# Reading a minibinder interface, side chain by side chain

The target was a transposase IS4-like domain-containing protein from Eubacteriales.

Target sequence: MTWYKEYYAGESIAGKKERIKWKILHHAGQIEIYVIAVSSSPGNLLDIIPSWELMQKYYPKSELLIVGVDKGYENAMELAGMIVMDVYQKTGDFKVREYFLEKHREQLRKGHKWKSCS

Starting binder sequence: SLKSLYKRLAKFAISPIGSFMLNVLYFGTADIENFSKEDKKLAKKLEPEVKKIAKKAKKEGMTLSEVLSEFEEVLAEQ

Predicted starting complex, target first:
Amino acid sequence: MTWYKEYYAGESIAGKKERIKWKILHHAGQIEIYVIAVSSSPGNLLDIIPSWELMQKYYPKSELLIVGVDKGYENAMELAGMIVMDVYQKTGDFKVREYFLEKHREQLRKGHKWKSCS
Amino acid sequence: SLKSLYKRLAKFAISPIGSFMLNVLYFGTADIENFSKEDKKLAKKLEPEVKKIAKKAKKEGMTLSEVLSEFEEVLAEQ
């Protein structure tokens, strides 16, 4: 799984979002934590995934781009809707998956530009 | 409220049928090739009415909340 550089965090956890991300990356259990993701496969615009499911070894997470994190399912639902609305306000459409995949690719290109000059 | 609108929008965004309806709203079509057999059947069944609502929304300048209400009614009939 990959984390979008500017991933969204719910207001209740905004001050500790890096700690929460660290716990997810190190498989520390967080019962109330949900991530919001896009995948490379066509389907839903977004997926809300409990963080404890991402800790399972057989969970298919290699194709996930994490775009949000929140505490509590109702908060995660609200955040997911806010993300979709933000994309709509910026682009005029609901191409949420394409928006984040392109933005992520752009950020990877900028981060590798000077390394490829040698 | 705005929170209620976000949660309603999210319910559509996190399901195949809801995502289909949102895509038809703005593009007049949606790619359903990777849907389950059951979801493909339902999407094809709903497509004419979803397109009708999409046309109405553009012609009348309906708000997102009003469009979601029409979509919710379509789903409630299923």

All structures and binding effects here were computed rather than measured, and may be mistaken.

## The binder's first helix

Mutant 1 made three changes to the starting binder, the initial baseline: p.Ala10Met, p.Asn34Met and p.Phe35Ile. Ala10, in helix 1, had rested against target Met77 and Ala80, while loop residues Asn34 and Phe35 had touched target Pro42 and grazed target Gly43, respectively. Predicted binding was greatly reduced. No reliable pose emerged, so crowding by the longer Met10 was only a possible explanation.

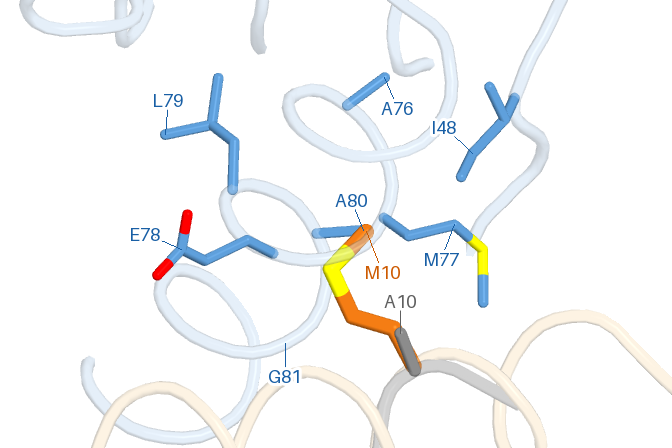
The p.Ala10Met change is overlaid on the baseline pose near target Met77 and Ala80, with the old side chain gray, the new one orange and target residues blue. Dashes in these pictures mark polar contacts in a single prediction; the description keeps to bonds found in a majority of the models.

Mutant 2 combined p.Tyr6Ser, p.Ala10Thr and p.Ala13Asn. Flanking Ala10, Tyr6 had covered target Glu78, Gly81, Met82 and Met85, and Ala13 had made backbone hydrogen bonds with target Leu45 and Leu46. The result was a large reduction in predicted binding. The binder could not be placed with confidence; losing the broad aromatic ring and enlarging two small residues could each have contributed.

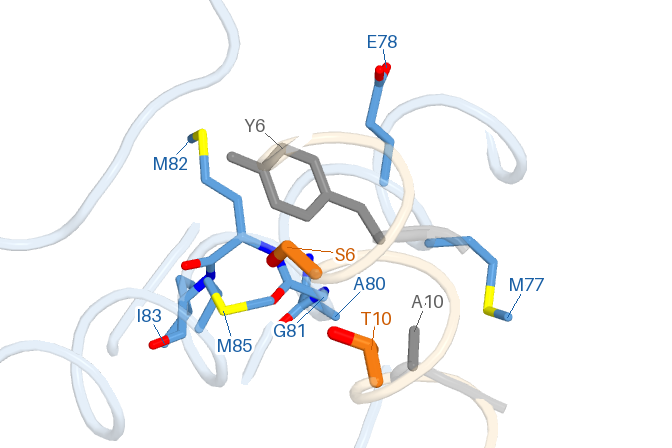
The p.Tyr6Ser and p.Ala10Thr changes are overlaid on the baseline pose beside target Met77, Gly81 and Met85.

Mutant 3 paired p.Ala10Phe, facing target Met77 and Ala80, with p.Ser15Gln, at a loop residue that had brushed target Asn44. Predicted binding was sharply reduced, and the pose was uncertain. A phenyl ring probably needed more room than the target helix allowed.

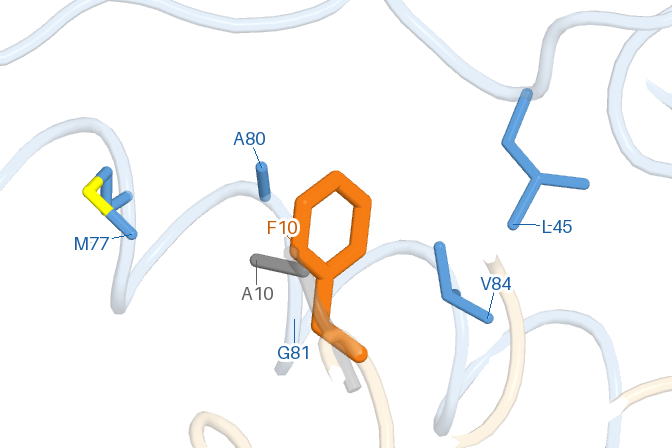
The p.Ala10Phe change is shown with target Leu45, Met77, Ala80 and Val84.

## The nonpolar surface around target Met85 and Phe94

Mutant 4 carried only p.Leu64Tyr, in helix 4, where leucine had nestled against target Met85 and Phe94. This change greatly reduced predicted binding. Tyr64 met target Tyr88 instead, suggesting that the larger, more polar ring could not occupy leucine's hydrophobic niche.

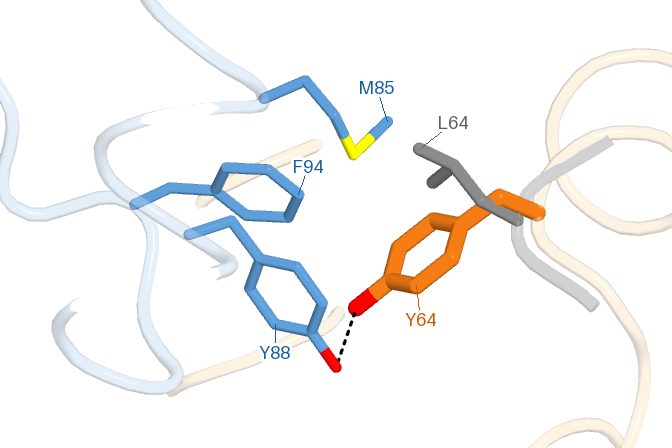
The p.Leu64Tyr change is shown among target Met85, Tyr88 and Phe94.

In mutant 5, p.Ala10Leu came with p.Ile14Met and p.Leu22Glu. Ala10 and Ile14 had shared target Met77, Ile14 had also reached target Ile48, and Leu22, in helix 2, had leaned on target Phe94. Predicted binding was much reduced, with no dependable model of the complex. Bulk at position 10 and a charge against a nonpolar ring were both plausible causes.

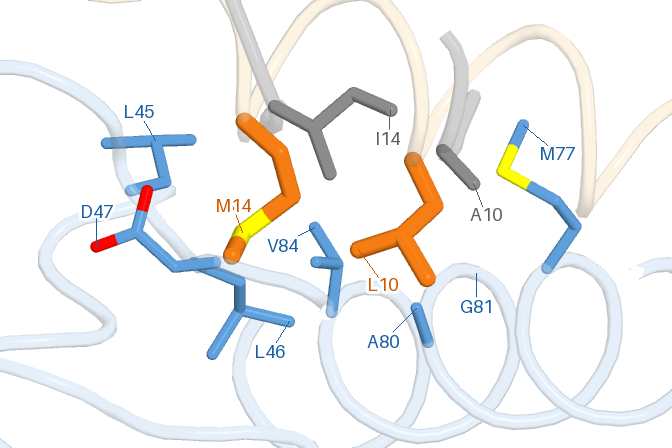
The p.Ile14Met and p.Ala10Leu changes are overlaid on the baseline pose near target Leu46, Met77 and Ala80.

Mutant 6 introduced p.Tyr6Leu and p.Asn34Val, replacing the ring over target Gly81 and Met82 and the amide beside target Pro42. A large reduction in predicted binding followed, and the binder's placement was unresolved. Leucine, though hydrophobic, may have lacked the flat face needed to lie across the target glycine.

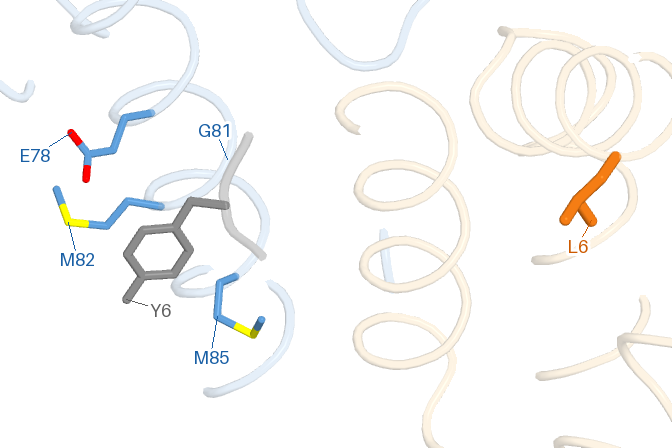
The p.Tyr6Leu change is overlaid on the baseline pose against target Glu78, Gly81, Met82 and Met85.

## The target loop and strand from Gly43 to Ile48

Mutant 7 contained p.Ile14Gln, p.Phe27Asn and p.Lys52Glu. Ile14 had bridged target Ile48 and Met77, Phe27 in helix 2 had lain against target Asp93 and Lys95, and Lys52 in helix 3 had made no lasting target contact. Predicted binding was improved, and this mutant became the baseline. Gln14 left target Met77 but touched target Leu46 and hydrogen-bonded to the backbone of target Ile48, while Asn27 only grazed target Lys95. The new bond may have helped, as may removing a nonpolar ring from charged surroundings.

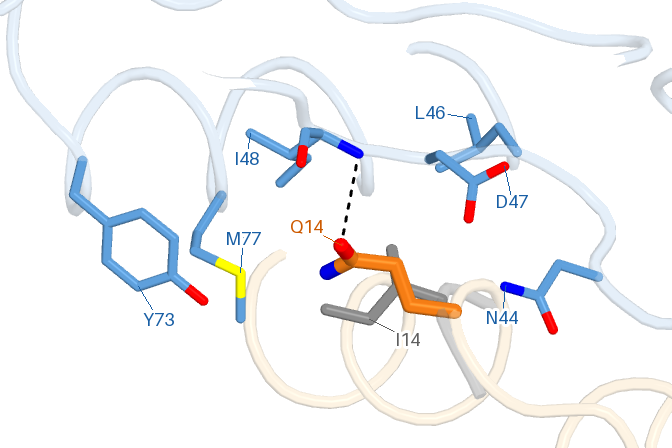
The p.Ile14Gln change is shown with target Asn44, Leu46, Ile48 and Met77.

Mutant 8 added p.Ser15Asn and p.Leu22Glu. Ser15 had skimmed target Gly43 and Asn44, whereas Leu22 had sat against target Phe94. Predicted binding was severely reduced, and no trustworthy pose was found. As in mutant 5, glutamate may have been costly because a carboxylate gives up water to approach a nonpolar surface.

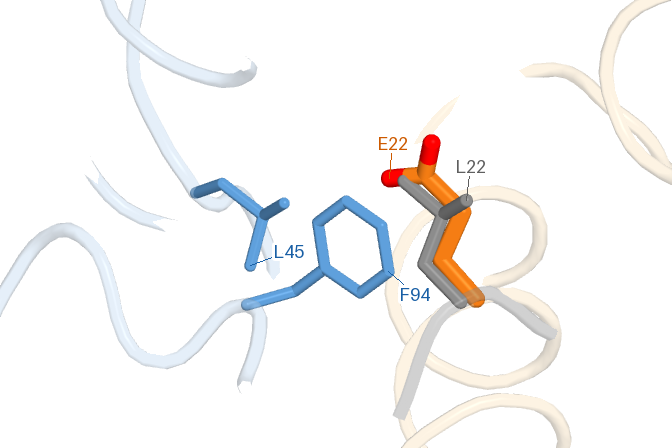
The p.Leu22Glu change is overlaid on the baseline pose near target Leu45 and Phe94.

Mutant 9 joined p.Gln14Ile to p.Phe35Tyr. Gln14 had bonded to the backbone of target Ile48, and Phe35 had rested on target Gly43. The pair improved predicted binding and was carried forward. Ile14 regained target Met77, Tyr35 brushed target Gly43, and binder Tyr26 hydrogen-bonded to target Tyr88. Renewed nonpolar packing might have contributed, but neither change was tested alone.

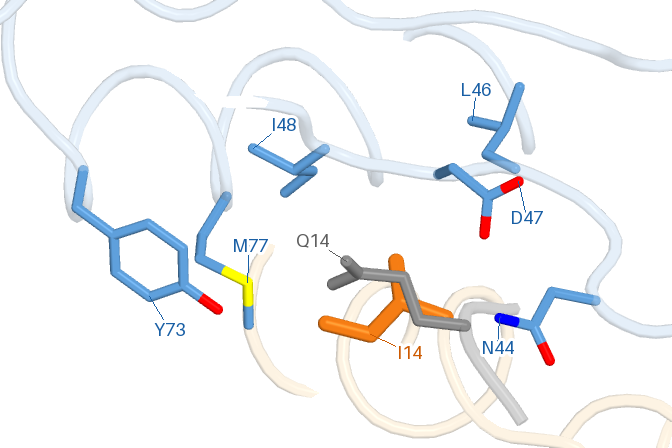
The p.Gln14Ile change is shown beside target Leu46, Ile48 and Met77.

Mutant 10 brought p.Lys11Arg and p.Ala13Thr to helix 1. Lys11 had touched target Met77, and Ala13 had paired with the backbone of target Leu45 and Leu46. Predicted binding was reduced. Those contacts all survived, and Thr13 even reached target Val84, so the contacts did not explain the loss. Threonine's branched side chain may have suited the helix less well.

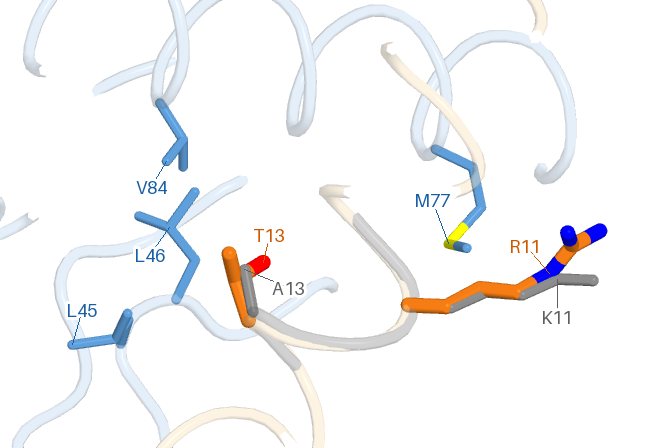
The p.Ala13Thr and p.Lys11Arg changes are shown with target Leu45, Leu46, Met77 and Val84.

## The target loop around Asp93

Mutant 11 made the single change p.Tyr26Ala in helix 2. The tyrosine had hydrogen-bonded to target Tyr88 and pressed against target Tyr88, Asp93 and Phe94. Predicted binding was improved, giving a new baseline. Ala26 still touched target Asp93 and Phe94, while binder Asn27 gained a hydrogen bond to target Asp93 and binder Ser19 one to the backbone of target Gly43. Removing the ring apparently let helix 2 settle more favorably, outweighing the lost bond.

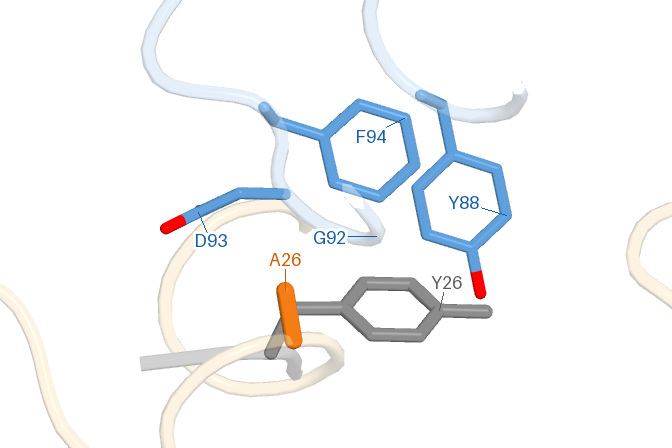
The p.Tyr26Ala change is shown near target Tyr88, Asp93 and Phe94.

In mutant 12, p.Asn27Glu replaced the residue that had hydrogen-bonded to target Asp93. Predicted binding was essentially unchanged, and the baseline kept Asn27. Glu27 lost the bond and put its negative charge near that aspartate. The contacts did not account for this tolerance, although water may have screened the charges.

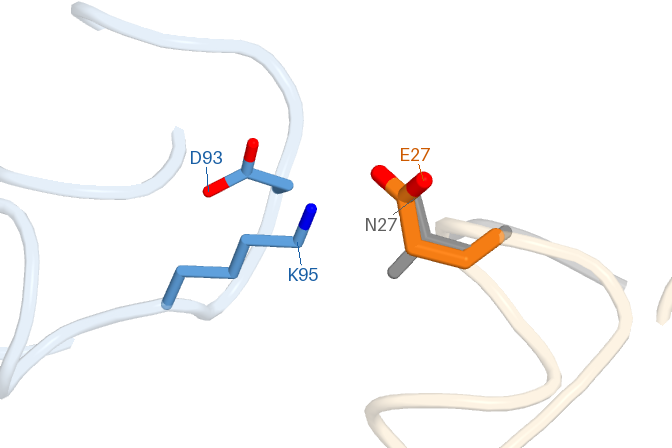
The p.Asn27Glu change is shown beside target Asp93 and Lys95.

## The target helix around Met77 and its borders

Mutant 13 combined p.Leu9Ser, p.Ala10Trp and p.Ala26Asn. Leu9, in helix 1, had contacted target Val84 and Met85; Ala10 had met target Met77 and Ala80; and Ala26 had met target Asp93 and Phe94. Together the changes greatly reduced predicted binding and left no credible pose. Lost hydrophobic packing at position 9 may have compounded crowding at position 10.

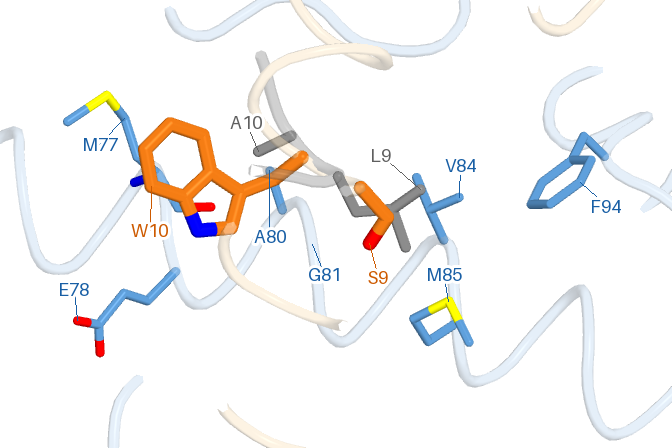
The p.Ala10Trp and p.Leu9Ser changes are shown with target Met77, Ala80, Val84 and Met85.

Mutant 14 carried p.Tyr6Lys, p.Lys7Tyr and p.Ala10Trp. All three old residues had lined the target helix, with Lys7 forming a salt bridge to target Glu74. Predicted binding was heavily reduced. Trp10 reached target Ile48, but Lys6 missed target Gly81 and Met85, and the salt bridge vanished, as did backbone hydrogen bonds from the binder to target Asn44 and Leu46. The indole may have wedged helix 1 away from the target loop.

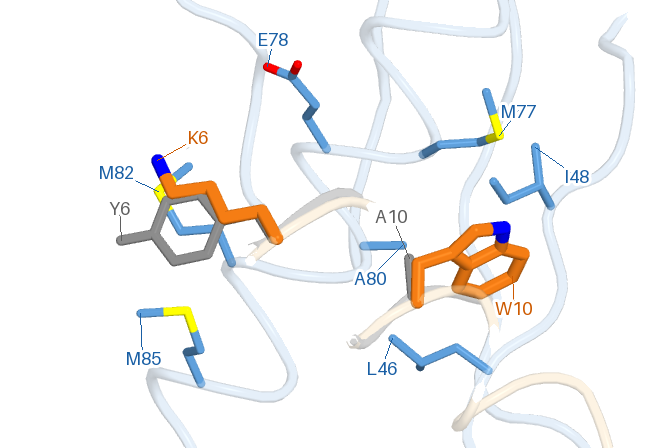
The p.Tyr6Lys and p.Ala10Trp changes are shown among target Ile48, Met77, Glu78 and Met82.

Mutant 15 introduced p.Leu2Glu, p.Ile14Gln and p.Asn34Gly. Leu2 had lacked a stable target partner, Ile14 had touched target Ile48 and Met77, and Asn34 had scarcely reached target Pro42. Predicted binding stayed about the same, so the baseline was retained. Gln14 again traded target Met77 for target Leu46 and a bond to the backbone of target Ile48. The two arrangements seemed comparable, a caution against crediting position 14 for mutants 7 and 9.

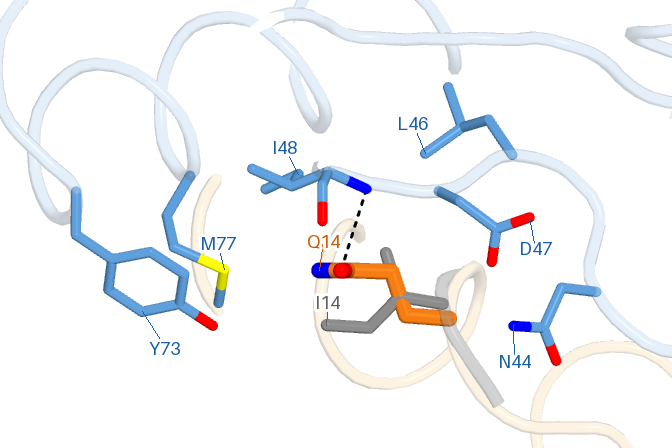
The p.Ile14Gln change is shown near target Leu46, Ile48 and Met77.

Mutant 16 comprised p.Ile14Asn, p.Ser15Tyr and p.Leu64Val. Ile14 had spanned target Ile48 and Met77, Ser15 had grazed target Asn44, and Leu64 had touched target Met85. The reduction in predicted binding was large. Neither Asn14 nor Val64 held a target contact, Tyr15 lay against target Ile48, Ile49 and Pro50, and Asn27 lost its bond to target Asp93. This pattern suggested that the binder had shifted on the target.

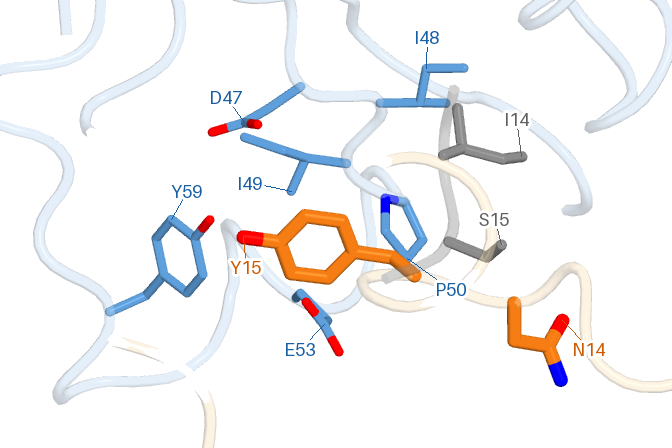
The p.Ile14Asn and p.Ser15Tyr changes are shown near target Ile48, Ile49 and Pro50, with the old binder overlaid on the new pose.

## The whole interface

Mutant 11 was the best design overall. It differed from the start by p.Tyr26Ala, p.Phe27Asn, p.Phe35Tyr and p.Lys52Glu, with greatly improved predicted binding and a confidently modelled interface.

Final binder sequence: SLKSLYKRLAKFAISPIGSFMLNVLANGTADIENYSKEDKKLAKKLEPEVKEIAKKAKKEGMTLSEVLSEFEEVLAEQ

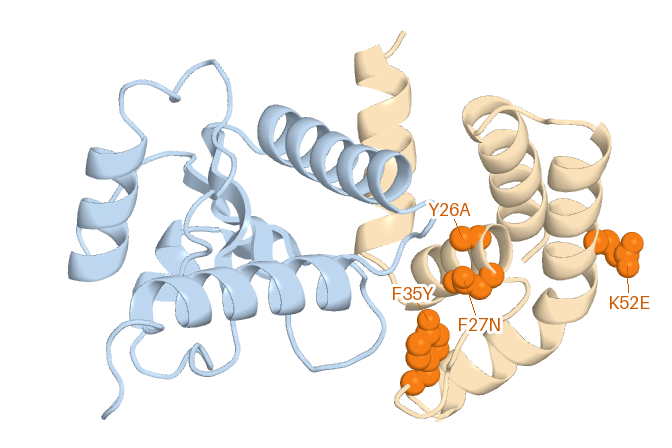
The final complex is shown with the target pale blue, the binder pale orange and side chains that differ from the start as orange spheres.

The predictions favored a binder whose first helix fitted closely along target Met77 to Met85: aromatic Tyr6, hydrophobic Leu9, small alanines at 10 and 13, and positive Lys7 near target Glu74. Binder position 14 accepted isoleucine or glutamine, with the local backbone bonded to the target's Asn44 to Leu46 loop. Binder leucines at 22 and 64 covered target Phe94 and Met85, while alanine at 26 and a polar residue at 27 suited the target's Asp93 loop.

The predictions disfavored enlarging binder positions 10 or 13, removing the ring at 6, or placing glutamate at 22 or tyrosine at 64. Only positions 26, 27 and 64 were changed in isolation, so the other preferences remained inferences from combined changes.